Side-chain changes in a nanobody against a DUF302 domain-containing protein

The target was a DUF302 domain-containing protein from unclassified Thermoplasmatales.

Target sequence: MPDGLYYREFASPFEKVLEDVKSKLVDSGFTVFAVIDHRKAAASVGMDMFPATVIIFGNPAGGTNLMKESPTMAIDMPSRILVLGNGATKVFFNKMEYVKERHSPGEKSEIGSKFDLKVIGLLESLA

Starting nanobody, numbered sequentially along the chain: QVQLVESGGGLVQAGGSLRLSCAASESITNYKVMGWFRQAPGPEREFVATILTSRPITYYRNSVKGRFTISRDNAKNTVYLQMNNMKPEDTAVYYCAAFGNYDTVFSQEGGYWGQGTQVTVSS

Predicted structure:
Amino acid sequence: MPDGLYYREFASPFEKVLEDVKSKLVDSGFTVFAVIDHRKAAASVGMDMFPATVIIFGNPAGGTNLMKESPTMAIDMPSRILVLGNGATKVFFNKMEYVKERHSPGEKSEIGSKFDLKVIGLLESLA
Amino acid sequence: QVQLVESGGGLVQAGGSLRLSCAASESITNYKVMGWFRQAPGPEREFVATILTSRPITYYRNSVKGRFTISRDNAKNTVYLQMNNMKPEDTAVYYCAAFGNYDTVFSQEGGYWGQGTQVTVSS
């Protein structure tokens, strides 16, 4: 397991988990900025791929404060969730505290931990 | 209402270790997050460590990372805080807390709190 990833496996099919994650994010007050469908992208060049969809999401107010502390954070923002259908459906979350450490080692702010607990909480609440 | 009772506080030399325990009067799985907070002289109680009851997912205050470890035993309805390499700035009253919602942990709203246990680190 790569460092900095939250991980959870689901019994539900890929399409249901993807929709549930998107819905839960919006219901929790996040903005979904983009959805990147890697399988669709592969198909556009004639290639097969397992379902893999990245949800790019965040909260502009919180994200702005992080970027003002460490401007290079902008290359790694907004936050990302991967829904993966290679076998059982899996959800990965790119933890903000790990990303923040890349740009500001030793920074004492709890903003990343607060954000991560909110996101992990909503992902843990899915059926 | 859950009752939380902390134990294991006391006096320790700098560089020493203490282990805090928090006994819950009901299953800790009735809550989403268990945590330790601390209050030194001053107006604010600060976050120290949290652990989810469903899975052992933890978060730590940056100043205690690598020194403190939160753990839980769901069968014993108990949460622990192992505190190693203690420093004088760790001196505080330590509180155990239980939260029914992930969103309210850092605001501390809606939490159920123990009475606290004093930890003093001498230099």

All structures and outcomes described here were predicted by computation, not measured.

1. The first change was Y102→R, in the binder's CDR3, and with it the nanobody was predicted to bind far worse. Y102 had rested against G121 in a target helix, whereas the arginine variant could not be placed reliably on the target. Glycine leaves an exposed patch of helix that a flat ring can cover, and a flexible, charged side chain may have been a poor substitute. The starting design was kept.

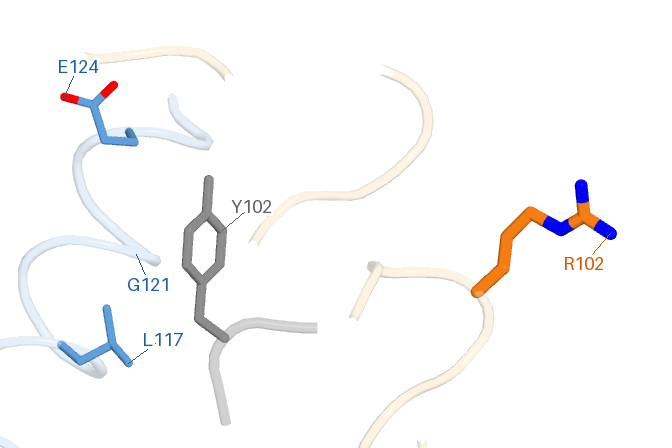
Y102→R laid onto the earlier design's pose, with the old side chain in gray, the new one in orange and target residues L117, G121 and E124 in blue. Dashes in these pictures mark polar contacts in a single prediction; the text counts only contacts that most of the models share.

2. Compared with the starting design, the variant carrying S54→K + I57→L in CDR2 showed a gain in predicted affinity. S54 had hydrogen-bonded to target E124, while K54 found no lasting partner. L57 kept isoleucine's contact with target Y6 but exchanged I120 for E124. Elsewhere, binder L52 gained contact with target E124, and binder Y102 with I120. Binder F47 and V105 lost their packing on target E110 and L117, respectively, and binder K65 lost its salt bridge to E97. Leucine's different branching may have helped the loop settle, though neither change was tested alone. This became the best design so far.

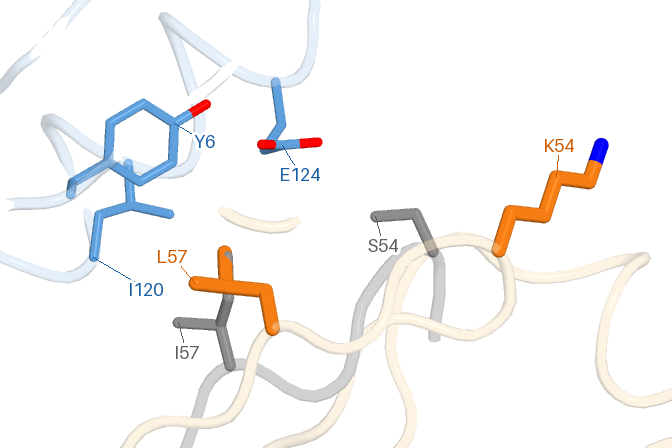
S54→K + I57→L with target residues Y6, I120 and E124.

3. Introduced into the best design so far, L52→F in CDR2 produced a large loss in predicted binding. L52 had leaned on target E124, and with phenylalanine no dependable binding arrangement emerged. The larger, stiffer ring may have been hard to accommodate in the loop as it then stood. The variant was set aside.

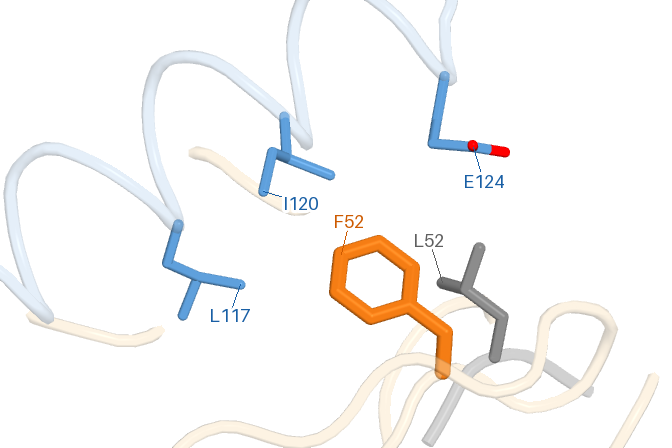
L52→F with target residues L117, I120 and E124.

4. When L52→F + T58→K were made together in CDR2, the binder was expected to bind far worse than the best design so far. T58 had no regular contact with the target, and placing a long, positive side chain there left the F52 variant's position uncertain. Neither change was kept.

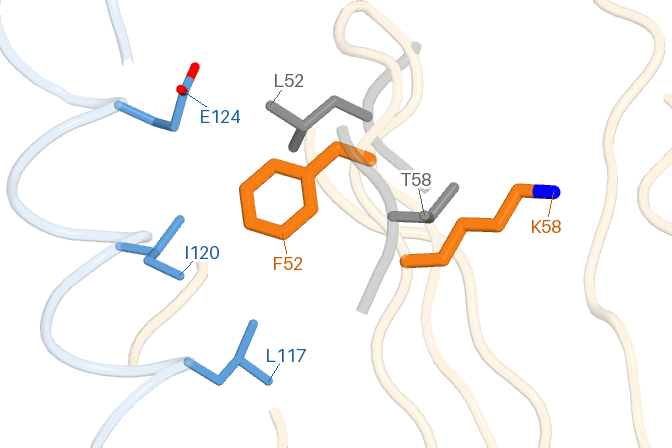
L52→F + T58→K with target residues L117, I120 and E124.

5. Relative to the best design so far, the binder carrying P56→G + F99→I showed a large loss of predicted affinity. Neither P56 in CDR2 nor F99 in CDR3 had consistently touched the target, so direct contacts did not explain why the variant lacked a credible pose. Proline restricts the backbone and aromatic rings often support loops from within, so an effect on loop shape was possible. The pair was dropped.

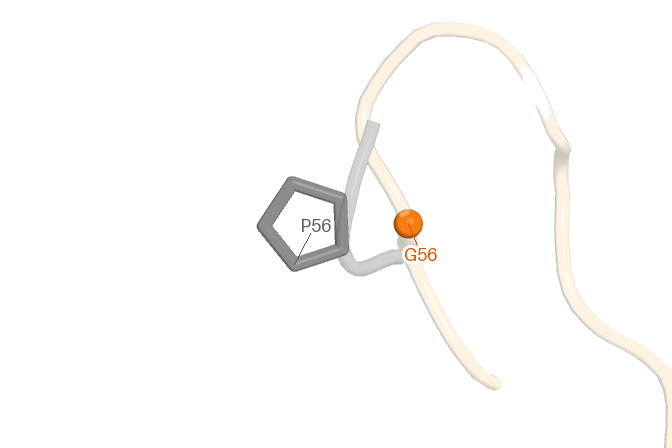
P56→G laid onto the earlier design's pose, with no target residue near enough to be drawn.

6. Added to the best design so far, L52→F + Q108→G caused a steep fall in modelled binding. Q108 in CDR3 had no stable target partner to lose. Removing its side chain did not compensate for replacing the leucine against target E124, and the complex again could not be modelled with confidence. The variant was discarded.

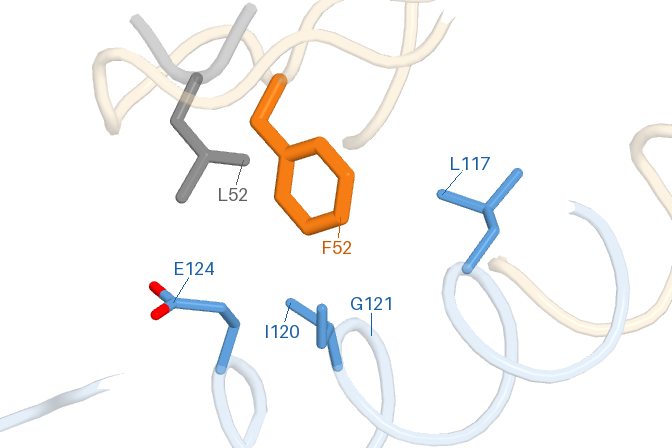
L52→F with target residues L117, I120, G121 and E124.

7. With L52→F + E109→D, the nanobody was predicted to bind much less well than the best design so far. The second change shortened an acidic CDR3 side chain that had not been holding the target. The variant had no trustworthy pose, and the recurring losses pointed to F52 as the shared difficulty in these sequences. Neither change was carried forward.

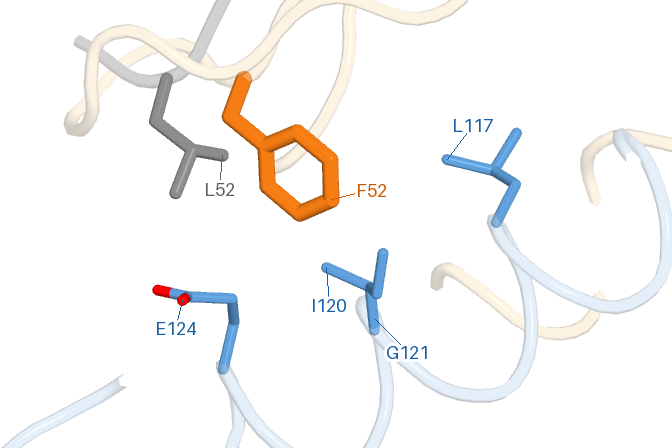
L52→F beside target residues L117, I120, G121 and E124.

8. Against the best design so far, the variant with Y102→G + F106→Y in CDR3 showed a large drop in computed affinity. Y102 had covered target L117, I120 and G121, and F106 had lain against target K114 and L117. One change removed a ring entirely, and the other added a polar hydroxyl near a hydrophobic contact. Either could have been why no convincing complex was found, and both original residues stayed.

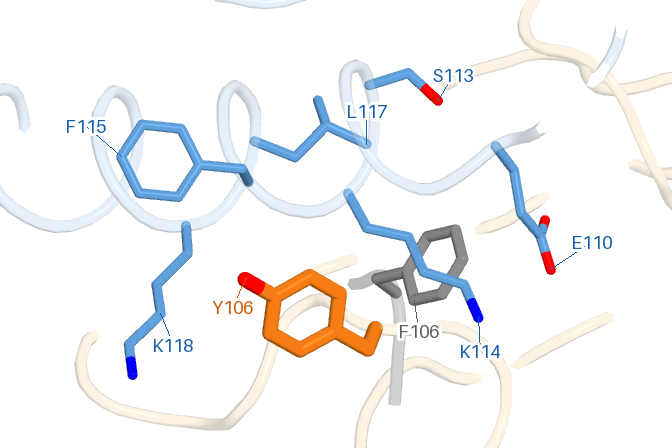
F106→Y with target residues E110, S113, K114, F115, L117 and K118.

9. Brought into the best design so far, T29→S + R55→Y produced a large loss in predicted binding. T29 in CDR1 had made no persistent contact. R55 in CDR2, however, had formed a salt bridge with target E124, hydrogen-bonded to the backbone of target Y7 and packed against target R8. Tyrosine cannot supply that positive charge, which made the loss of arginine the likelier reason for the variant's uncertain placement. The pair was rejected.

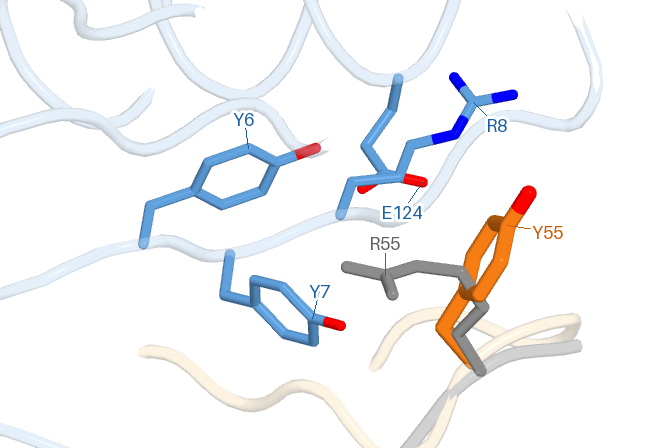
R55→Y laid onto the earlier design's pose, with target residues Y6, Y7, R8 and E124.

10. When L52→F + P56→G were combined in CDR2, the binder was predicted to bind better than the best design so far. Where L52 had touched target E124, F52 lay on target L117 and I120, hydrophobic partners well suited to a ring. Position 56 stayed out of steady contact. Binder F47 gained a backbone hydrogen bond to target E110, and binder K54 bonded to the backbone of target L126, although it also approached the like-charged R8. Binder Y102 gave up L117 and I120.

   Since L52→F alone had fared badly in the same design, P56→G made the difference, plausibly by freeing the loop to seat the ring. Glycine had brought no such benefit alongside F99→I, which suggested that its value depended on context. Both changes were carried forward.

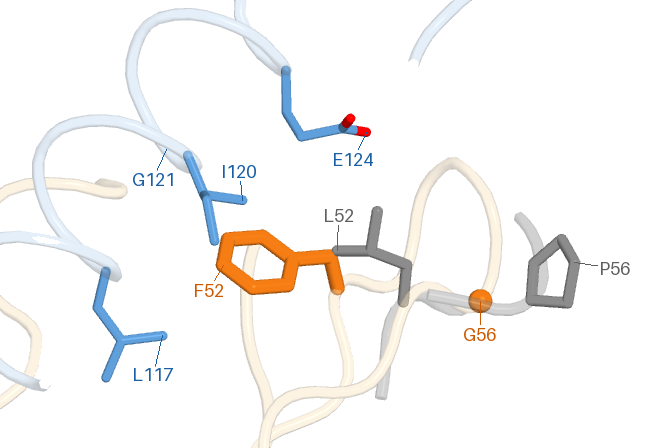
L52→F + P56→G with target residues L117, I120, G121 and E124.

11. In comparison with the best design so far, the binder carrying F52→Y + Y102→Q showed a large loss of predicted affinity and had no reliable pose. The CDR2 change added a hydroxyl to the ring that had faced target L117 and I120. The CDR3 change removed the ring that had spanned target G121, E124 and S125. Their effects could not be separated, but the result agreed with the earlier losses on replacing Y102. Neither was kept.

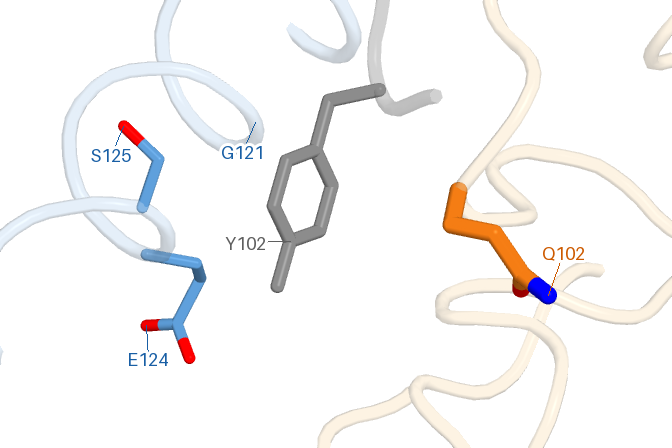
Y102→Q laid onto the earlier design's pose, with target residues G121, E124 and S125.

12. Introduced alone into the best design so far, T29→S in CDR1 produced a gain in predicted binding. Neither threonine nor the smaller serine engaged the target steadily, and binder R61 lost a hydrogen bond to the backbone of target K108, so the contacts did not account for the gain. The result did strengthen the suspicion that R55→Y had harmed variant 9. S29 was retained.

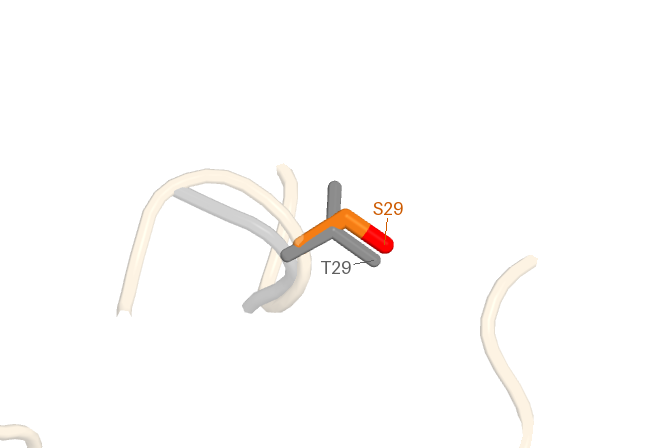
T29→S, with no target residue close enough to be shown.

13. With Y31→F + G111→A, the binder was expected to bind about as well as the best design so far. The changes removed a hydroxyl in CDR1 and added a methyl group in CDR3. Neither position had a lasting target contact before or after, consistent with the neutral result. The pair was not adopted.

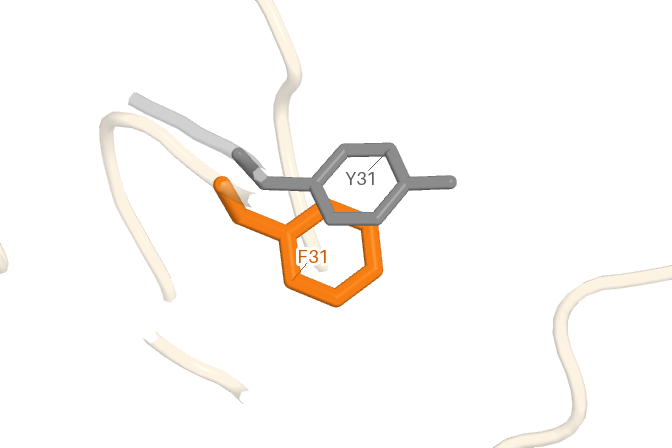
Y31→F, with no target residue within drawing range.

14. Compared with the best design so far, the variant carrying T50→Q in CDR2 showed a large loss of modelled affinity. Both side chains touched target L117, but the surroundings changed. Binder F52 gained contact with target G121, binder R61 met target E110, and binder E46 moved clear of that residue's like charge. Meanwhile, binder F47 lost its backbone hydrogen bond to E110, and binder Y59 left target K95. These mixed shifts gave no clear explanation, though a longer polar side chain may have fitted poorly against leucine. T50 stayed.

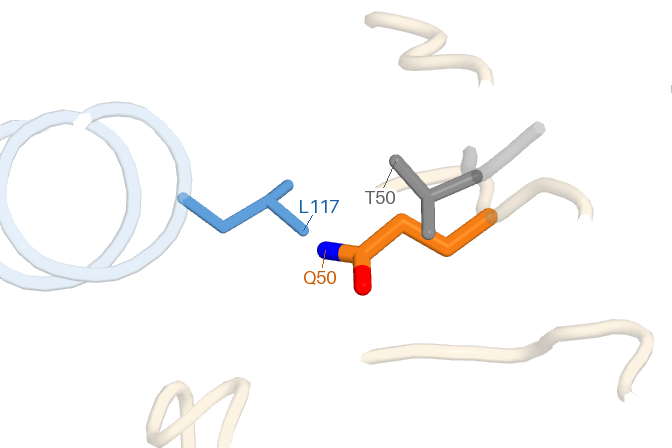
T50→Q with target residue L117.

15. Made in the best design so far, Y59→V + D103→E produced a gain in predicted binding. In CDR2, valine kept tyrosine's hydrophobic contacts with target L117 and I120 but gave up K95, S113 and D116, including the hydrogen bond to D116. In CDR3, D103 had lacked a regular partner, whereas the longer E103 formed a salt bridge with target K24 and a hydrogen bond with S125.

   The pose also shifted, bringing binder F47, F52 and R61 against target K114, G121 and E110, respectively. Binder E46 no longer sat near the like-charged target E110, while binder F47 and N62 lost their respective hydrogen bonds to E110 and E97. Glutamate's reach and valine's smaller bulk may both have contributed, and both changes were kept.

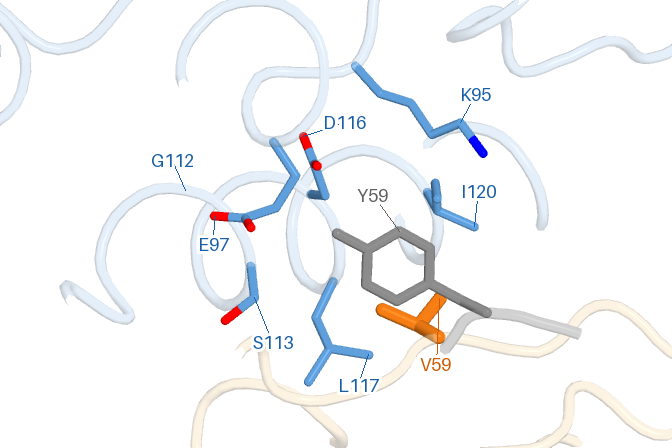
Y59→V with target residues including K95, S113, D116, L117 and I120.

Variant 15 was the best design overall and was predicted to bind far better than the starting nanobody. It carried T29→S + L52→F + S54→K + P56→G + I57→L + Y59→V + D103→E.

Final sequence: QVQLVESGGGLVQAGGSLRLSCAASESISNYKVMGWFRQAPGPEREFVATIFTKRGLTVYRNSVKGRFTISRDNAKNTVYLQMNNMKPEDTAVYYCAAFGNYETVFSQEGGYWGQGTQVTVSS

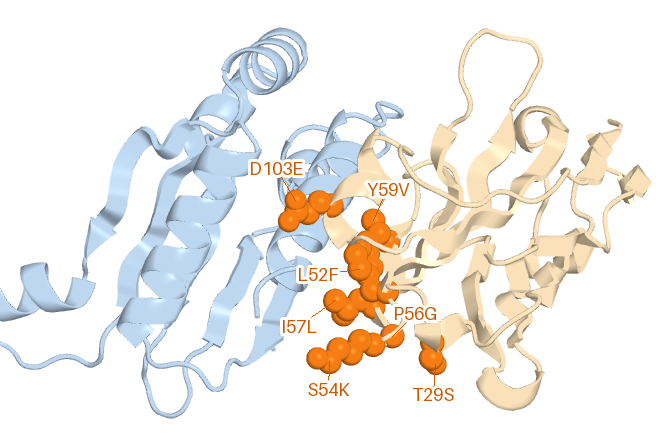
The whole final complex, with the target in pale blue, the binder in pale orange and side chains that differ from the start as orange spheres.

The predictions favored a binder that covered the target's helical surface around L117, I120 and G121 with largely nonpolar side chains. On the binder, this meant compact residues at T50, V59 and V105, and rings at F47, F52 and Y102, with F52 succeeding only alongside G56. Binder F106 extended the packing to target K114 and K118, and binder L57 to target Y6.

Around that patch, the predictions favored long side chains of complementary charge: binder R55 for target E124, E103 for target K24, and framework R61 for target E110. Binder N62 and S63 added hydrogen bonds to the target loop spanning E107 to E110. The changes to avoid were glutamine at binder position 50, loss of the ring at 102, and F52 with proline still at 56. Replacing R55 or adding hydroxyls to F52 or F106 also appeared unfavorable, although each was tested only alongside another change.